Tuning a nanobody against NAD(P)H-dependent oxidoreductase subunit E

The starting design is a 118-residue nanobody that rests all three CDR loops on a patch of helices and loops in NAD(P)H-dependent oxidoreductase subunit E from Chloroflexota. The structures and binding effects are all computed rather than measured, so they may be mistaken.

Target sequence: MNSLAKKYPEETARILAQYPADQKRAAIIPLLHLTQQDDGFISIAAMNDVADLADVSVTDVASIVGYYTLFHDHPEGKIRLQVCTDVACMLRGAREYLTALSKGLGIQPGETTPDGLVTLEEVKCLAACDHAPMFQSQIGDMIEYHENQTPEKTLDWLRSMSASVKGGES

Starting nanobody: QVQLVESGGGLVQAGGSLRLSCAASRSIDDFYIMGWYRQAPGKQRELVADIYLFGNTKYADSVKGRFTIARDNAKNTAYLQMNSLKPEDTAVYYCNAGLLDSMNEELWGQGTQVTVSS

This is the structural model for those sequences.
Amino acid sequence: MNSLAKKYPEETARILAQYPADQKRAAIIPLLHLTQQDDGFISIAAMNDVADLADVSVTDVASIVGYYTLFHDHPEGKIRLQVCTDVACMLRGAREYLTALSKGLGIQPGETTPDGLVTLEEVKCLAACDHAPMFQSQIGDMIEYHENQTPEKTLDWLRSMSASVKGGES
Amino acid sequence: QVQLVESGGGLVQAGGSLRLSCAASRSIDDFYIMGWYRQAPGKQRELVADIYLFGNTKYADSVKGRFTIARDNAKNTAYLQMNSLKPEDTAVYYCNAGLLDSMNEELWGQGTQVTVSS
């Protein structure tokens, strides 16, 4: 039994009904959005489910996932914390900042905290490096810049965001 | 002035269990890390377990699978559940914590004795 069709029987049926039986490959993108809205990313198992429903190869699905930046093929935290490590940022102490932040979170860059809240990332060229240390936060489609950071300020901000995301116990 | 107070130590037979507690005098939401270290006579103090603000844990190889660290933020307390105890676990166990607003400084409790008899 296809796991995506089992989990969303009405929505998968609706998506597939929009396309002729010999053109179900057009359903790949809507089906990928469906699985990502629930899991936050597209697993290999989900790619197989989409391929089965859309009557295509898993390679075809994987190519689409790799082509579009909207699709993620690994778990990501609710908050993406993207630390600038460009040369200009490094000259203002971004290396020491990132090391202390990794220590405070207990994860390395590229990893996600066990509660699924925060993914720590390194990025280049955020166009505002003269205010380093800095990071860009991404929560869903919302992007904000956080300038003149210390590890203390960043971890305190994440603590406050954890309370907000978990439904307002304060 | 933040204080850490350990409890739950004592004498136990090999194979037995103990649960250590570390009560903090302030909200442990203000700590980015809490953990346990131990020191046996004539040895250096060694890490036993750490727990980070967001739940990530680290354990010494010698205790993996036998010891479990946990936090209870409502009680401002960290716990170390020690199962399948061995004589080589005999040591003074110290609670340790790092404050968010003073990440270069560590807080230490006074320690609690754990003795495991054969």
């Amino acid at each position: 039994m296809n796991s995506l069709a089992k989990k969303y029987p009405e929505e998968t049926a609706r998506i597939l009904a929009q396309y002729p039986a010999d053109q179900k490959r057009a359903a790949i993108i809507p089906l990928l959005h469906l699985t990502q809205q629930d899991d936050g990313f597209i697993s290999i198992a989900a790619m197989n489910d989409v391929a089965d429903l859309a009557d295509v190869s898993v390679t075809d699905v994987a190519s689409i996932v790799g082509y579009y930046t909207l699709f993620h093929d690994h778990p990501e935290g609710k908050i993406r914390l993207q630390v600038c490590t460009d040369v200009a940022c490094m000259l203002r102490g971004a290396r020491e900042y990132l090391t202390a932040l990794s220590k405070g979170l207990g994860i390395q860059p590229g990893e996600t905290t066990p509660d699924g809240l925060v993914t720590l990332e390194e990025v280049k060229c955020l166009a505002a490096c003269d205010h380093a240390p800095m990071f860009q936060s991404q929560i869903g489609d919302m992007i904000e810049y956080h300038e003149n950071q210390t590890p203390e300020k960043t971890l305190d901000w994440l603590r406050s965001m954890s309370a907000s995301v978990k439904g307002g116990e304060s | 002035q933040v204080q850490l107070v350990e409890s739950g130590g004592g004498l136990v037979q090999a194979g037995g269990s103990l649960r250590l507690s570390c009560a903090a005098s302030r909200s442990i939401d203000d700590f980015y890390i809490m953990g346990w270290y131990r020191q046996a006579p004539g040895k250096q103090r060694e890490l036993v377990a750490d727990i980070y603000l967001f739940g990530n844990t680290k354990y010494a190889d010698s205790v993996k699978g036998r010891f479990t660290i946990a936090r209870d933020n409502a009680k401002n307390t960290a716990y170390l559940q020690m199962n399948s105890l061995k004589p080589e676990d005999t040591a003074v166990y110290y609670c340790n914590a790092g404050l968010l607003d003073s990440m270069n400084e560590e807080l230490w409790g006074q320690g609690t004795q754990v003795t495991v008899s054969s």

Numbering is sequential along each chain, with no antibody scheme. In CDR1, D30 forms a salt bridge with target R159, and Y32 lies against target G104. In CDR2, F54 sits among target L105, L117 and L158, while Y52 and N56 meet the stretch around target G106. CDR3 puts L100 and M103 on target L155.

Trial 1 makes D101R and M103H in CDR3. D101 grazes target E152, and M103 rests on target L155. This variant is predicted to bind far less well than the starting design. It has no reliable pose, so its contacts are unknown. A polar histidine may suit the leucine surface poorly, though the charge reversal could also be responsible.

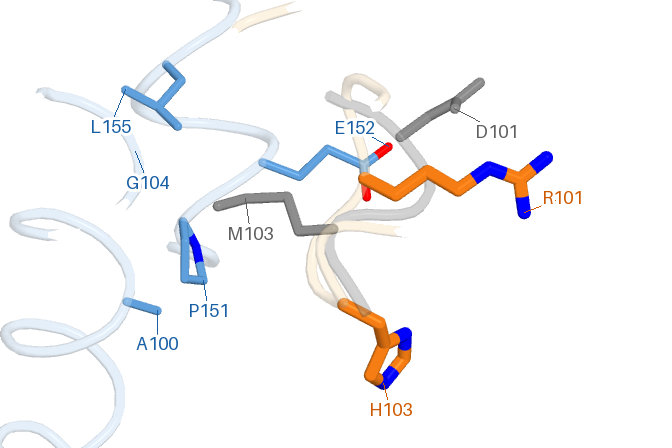
M103H and D101R overlaid on the earlier pose near target E152 and L155, with old side chains gray, new ones orange and target residues blue. These views use one predicted model apiece and draw its polar contacts as dashes; some don't hold up in repeat predictions, and the text doesn't count them.

Trial 2 makes D29L and I33R in CDR1. D29 has a backbone hydrogen bond with target R159, and I33 has no lasting contact. Together the mutations produce a gain in predicted binding, and this becomes the current lead. L29 keeps the bond, R33 finds no steady partner, and binder M103 now touches target E152 and makes a backbone hydrogen bond with it. Contacts at the mutated sites don't explain the gain.

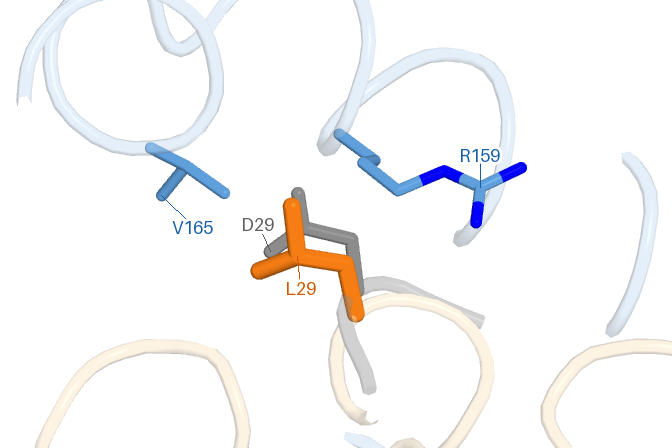
D29L beside target R159 and V165.

Trial 3 combines Y52S, F54R, G55S and L100Y. Y52 covers target L105 and G106, F54 fills the leucine cluster, G55 skims target P114, and L100 leans on target L155 and R159. The computed verdict is sharply reduced binding, with no dependable pose. Removing two aromatic rings and putting a charge among leucines is plausibly costly, but the four effects can't be separated.

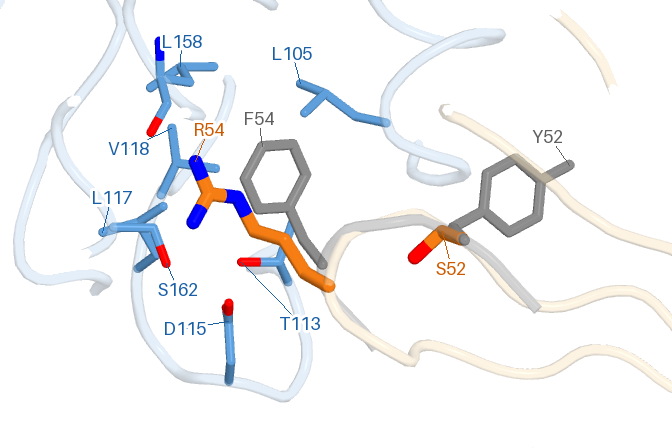
F54R and Y52S overlaid on the earlier pose near target L105, L117 and L158.

Trial 4 pairs L53I with L100F. Both leucines touch target R159, and L100 also meets target L155. The prediction is a much worse binder, whose placement is uncertain. Both replacements are hydrophobic, so I suspect shape: isoleucine branches closer to the backbone, and phenylalanine needs more room.

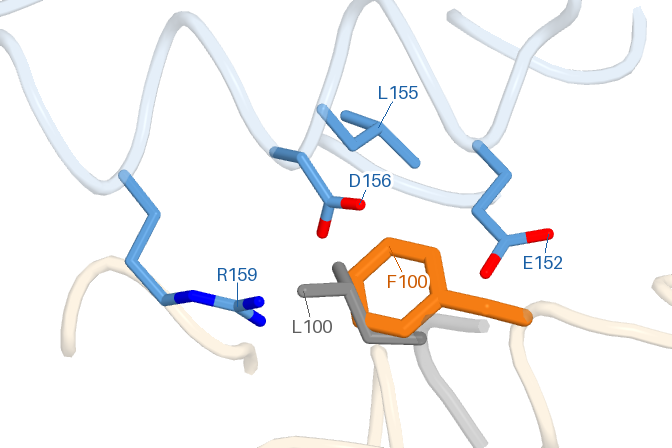
L100F near target L155, D156 and R159.

Trial 5 makes Y32Q and L100E. Y32 lies against target K103 and G104, and L100 against target L155 and R159. The pair leaves the modelled hold far looser than the current lead's, and no clear pose emerges. Glutamine gives up a flat ring, while glutamate brings a charge close to target L155 and the acidic D156. Either could hurt.

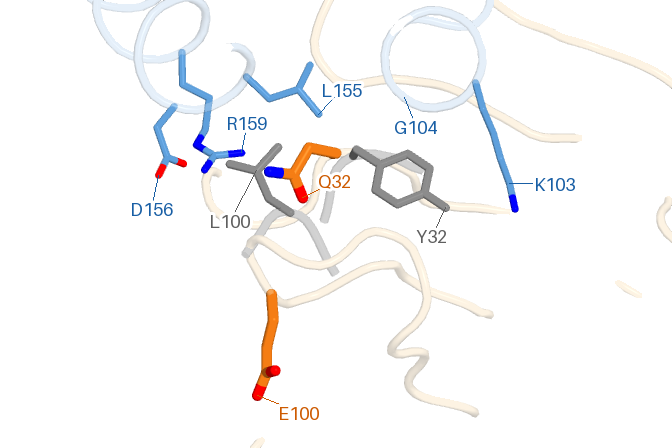
Y32Q and L100E with target K103, G104, L155 and D156.

Trial 6 makes Y32F and Y52V, changing the tyrosines that cover target K103 through G106. Here the call is that predicted binding is far down. No trustworthy contacts are available. Valine probably can't cover this stretch as a ring does, although the lost Y32 hydroxyl may matter too.

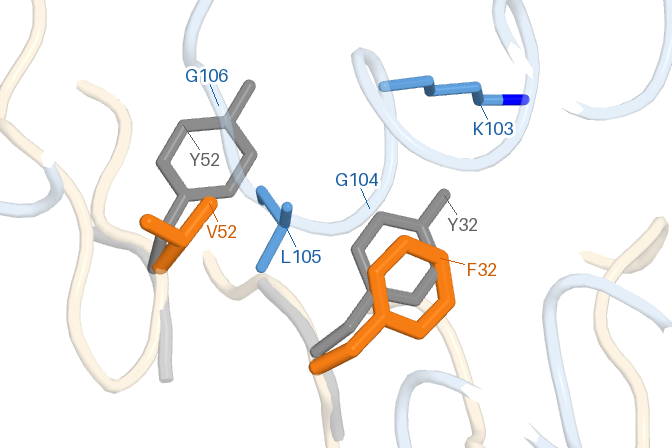
Y52V and Y32F overlaid on the earlier pose along target K103 through G106.

Trial 7 combines D30Y and F54V. D30 pairs with target R159, while F54 touches the leucine cluster plus target T113 and R159. In the calculation, this variant falls far short of the current lead and has no settled placement. Tyrosine can't make the salt bridge, and valine would likely leave the cluster underfilled.

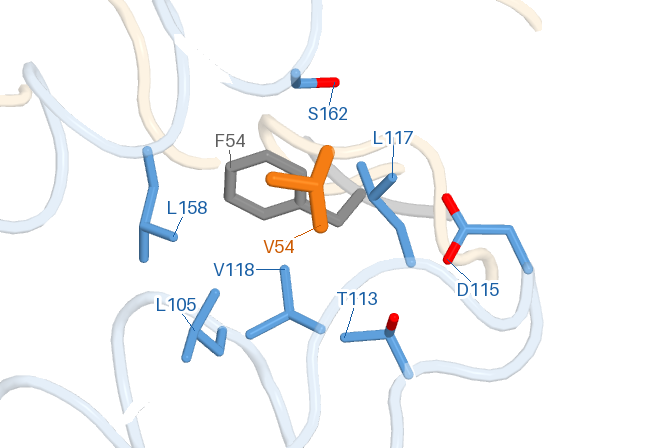
F54V among target L105, T113, L117 and L158.

Trial 8 makes Y52F and N56I. Y52 rests on target L105 and G106, while N56 hydrogen bonds to the target G106 backbone and touches target P114. Introduced into the current lead, they produce a large predicted loss of binding, leaving the pose unresolved. Both remove polar groups, which suggests that the target backbone here favors a hydrogen-bonding partner.

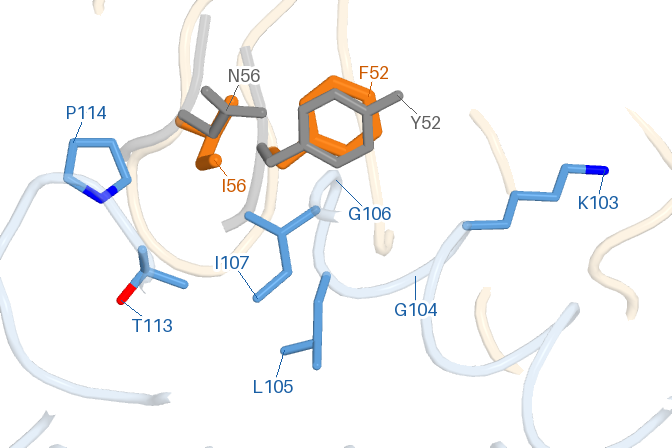
N56I and Y52F near target L105, G106 and P114.

Trial 9 makes M103L and N104S. M103 contacts target P151, E152 and L155, and N104 has no steady partner. The verdict is about the same predicted binding, so the current lead stays. L103 keeps those contacts and the backbone hydrogen bond with target E152, adding contact with target A100 and a backbone hydrogen bond with target K103. Leucine seems an adequate hydrophobic substitute, though the extra contacts bring no evident benefit.

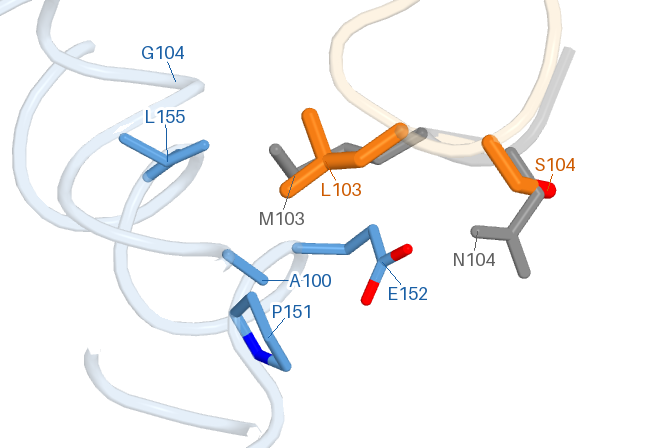
M103L and N104S near target A100, P151, E152 and L155.

Trial 10 makes N56T and K58D in CDR2. N56 bonds to the backbone of target G106, and K58 leans on that same residue. The model marks this as a better binder, and it becomes the current lead. T56 hydrogen bonds to the target L105 backbone and touches target G106 and P114, while D58 has no steady contact. Binder F54 gains a backbone-to-backbone hydrogen bond with target D115. A compact polar threonine may let the loop seat better, but K58D could contribute.

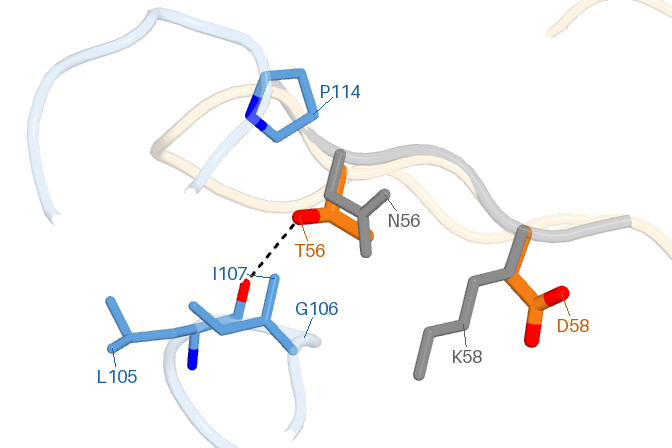
N56T and K58D beside target L105, G106 and P114.

Trial 11 makes L29E and Y32D. L29 has the backbone hydrogen bond with target R159, and Y32 covers target K103 and G104. The expected grip is much weaker, with no reliable pose. Although basic target residues are nearby, added negative charge apparently can't make up for the lost ring and leucine.

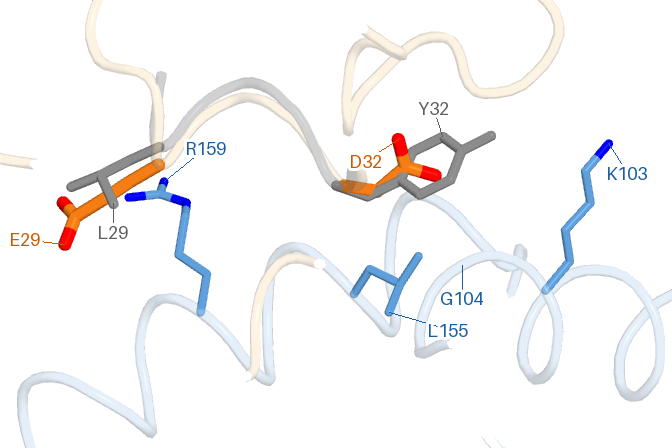
Y32D and L29E with target K103, G104 and R159.

Trial 12 pairs L53R with D101F. L53 lies against target R159, and D101 only brushes target E152. The computed call is a steep drop in binding, and the contacts can't be read. Arginine next to target R159 could be repelled, and phenylalanine may be poorly suited to the acidic surface around target E152.

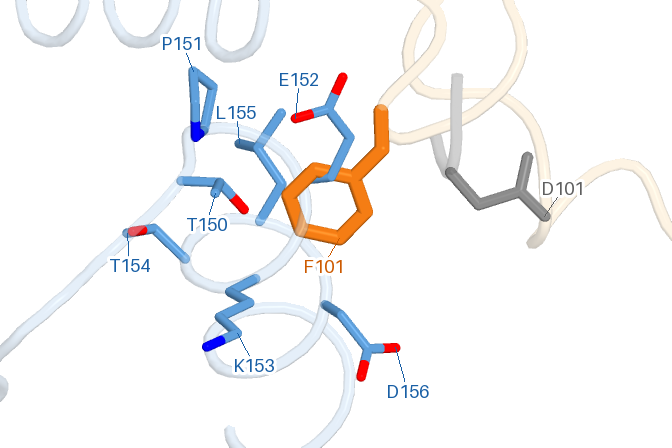
D101F overlaid on the earlier pose near target E152, L155 and D156.

Trial 13 combines L29I, S102D, N104S and E105R. L29 has its backbone bond with target R159, S102 grazes target E152, and the other two lack steady contacts. This variant is predicted to outperform the current lead and replaces it. I29 keeps the bond and now nestles against target R159 and V165. Binder L53 and F54 also reach V165, while Y32 loses target K103. D102 sits near the like-charged target E152, so the added hydrophobic contact may be outweighing some repulsion. No single mutation can be credited.

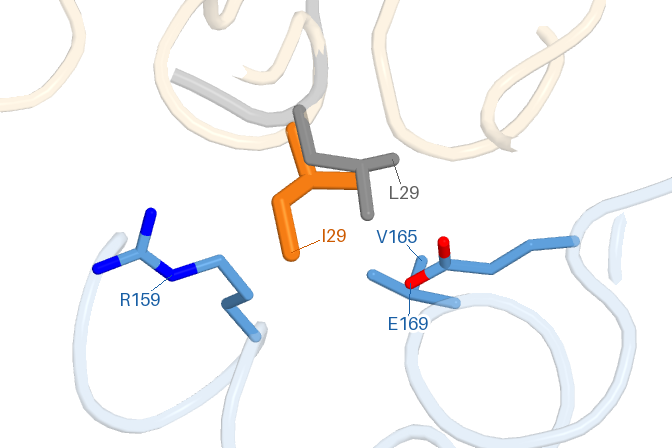
L29I near target R159, V165 and E169.

Trial 14 makes F54Y and G55R. F54 touches the leucine cluster and target T113, R159 and V165, and bonds to the target D115 backbone. G55 skims target P114. The mutations produce a large loss in modelled binding. Y54 retains only target L105, T113 and L158, and R55 touches D115. Binder Y32 regains target K103, but I29 and L53 lose target V165, and L53 also loses target R159. A hydroxyl in a hydrophobic site, or bulk in place of glycine, probably displaces the loop.

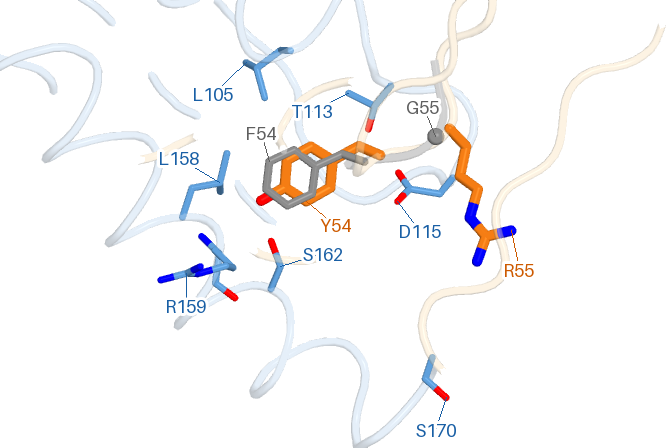
F54Y and G55R with target L105, T113, D115 and L158.

Trial 15 makes F54T and D101K. F54 occupies the leucine cluster, and D101 lightly touches target E152. The predicted verdict is greatly reduced binding, without a credible pose. Threonine is probably too small and polar for the cluster, though the charge reversal may share the blame.

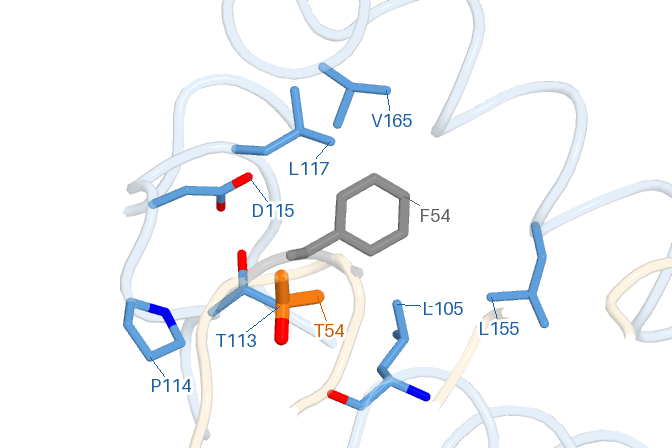
F54T overlaid on the earlier pose near target L105, T113, L117 and V165.

The best design overall comes from trial 13. Relative to the start it carries D29I, I33R, N56T, K58D, S102D, N104S and E105R, and it is predicted to bind far better. Its interface is confidently modelled and includes a framework contact between binder A74 and target E169.

Final nanobody: QVQLVESGGGLVQAGGSLRLSCAASRSIIDFYRMGWYRQAPGKQRELVADIYLFGTTDYADSVKGRFTIARDNAKNTAYLQMNSLKPEDTAVYYCNAGLLDDMSRELWGQGTQVTVSS

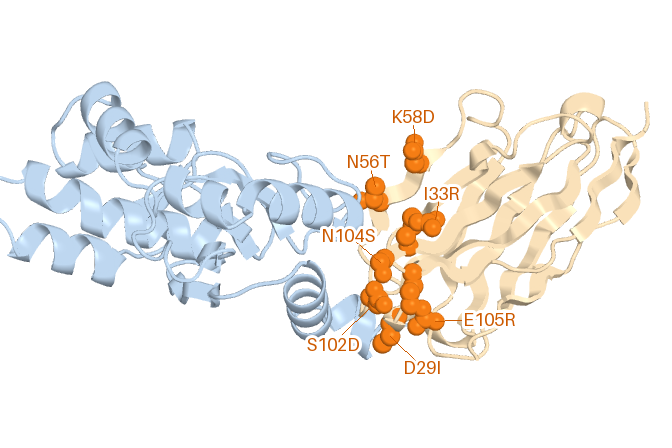
The final complex, with the target pale blue, the binder pale orange and side chains that differ from the start as orange spheres.

For this target, the predictions favor a hydrophobic center, with binder F54 among target L105, L117 and L158. Around it they favor aliphatic side chains: I29 and L53 against target R159 and V165, and L100 plus methionine or leucine at binder position 103 against target L155. At the edges, they favor keeping Y32 and Y52 over target G104 to G106, D30 paired with target R159, and a small hydrogen-bonding residue such as threonine at binder position 56.

They argue against replacing F54, even with tyrosine, putting charge at binder positions 32, 53 or 100, or putting a ring at 100. Every variant that changes G55 or D101 also fares badly, despite their slight contacts. All of these mutations come in combinations, so each position's preference remains an inference.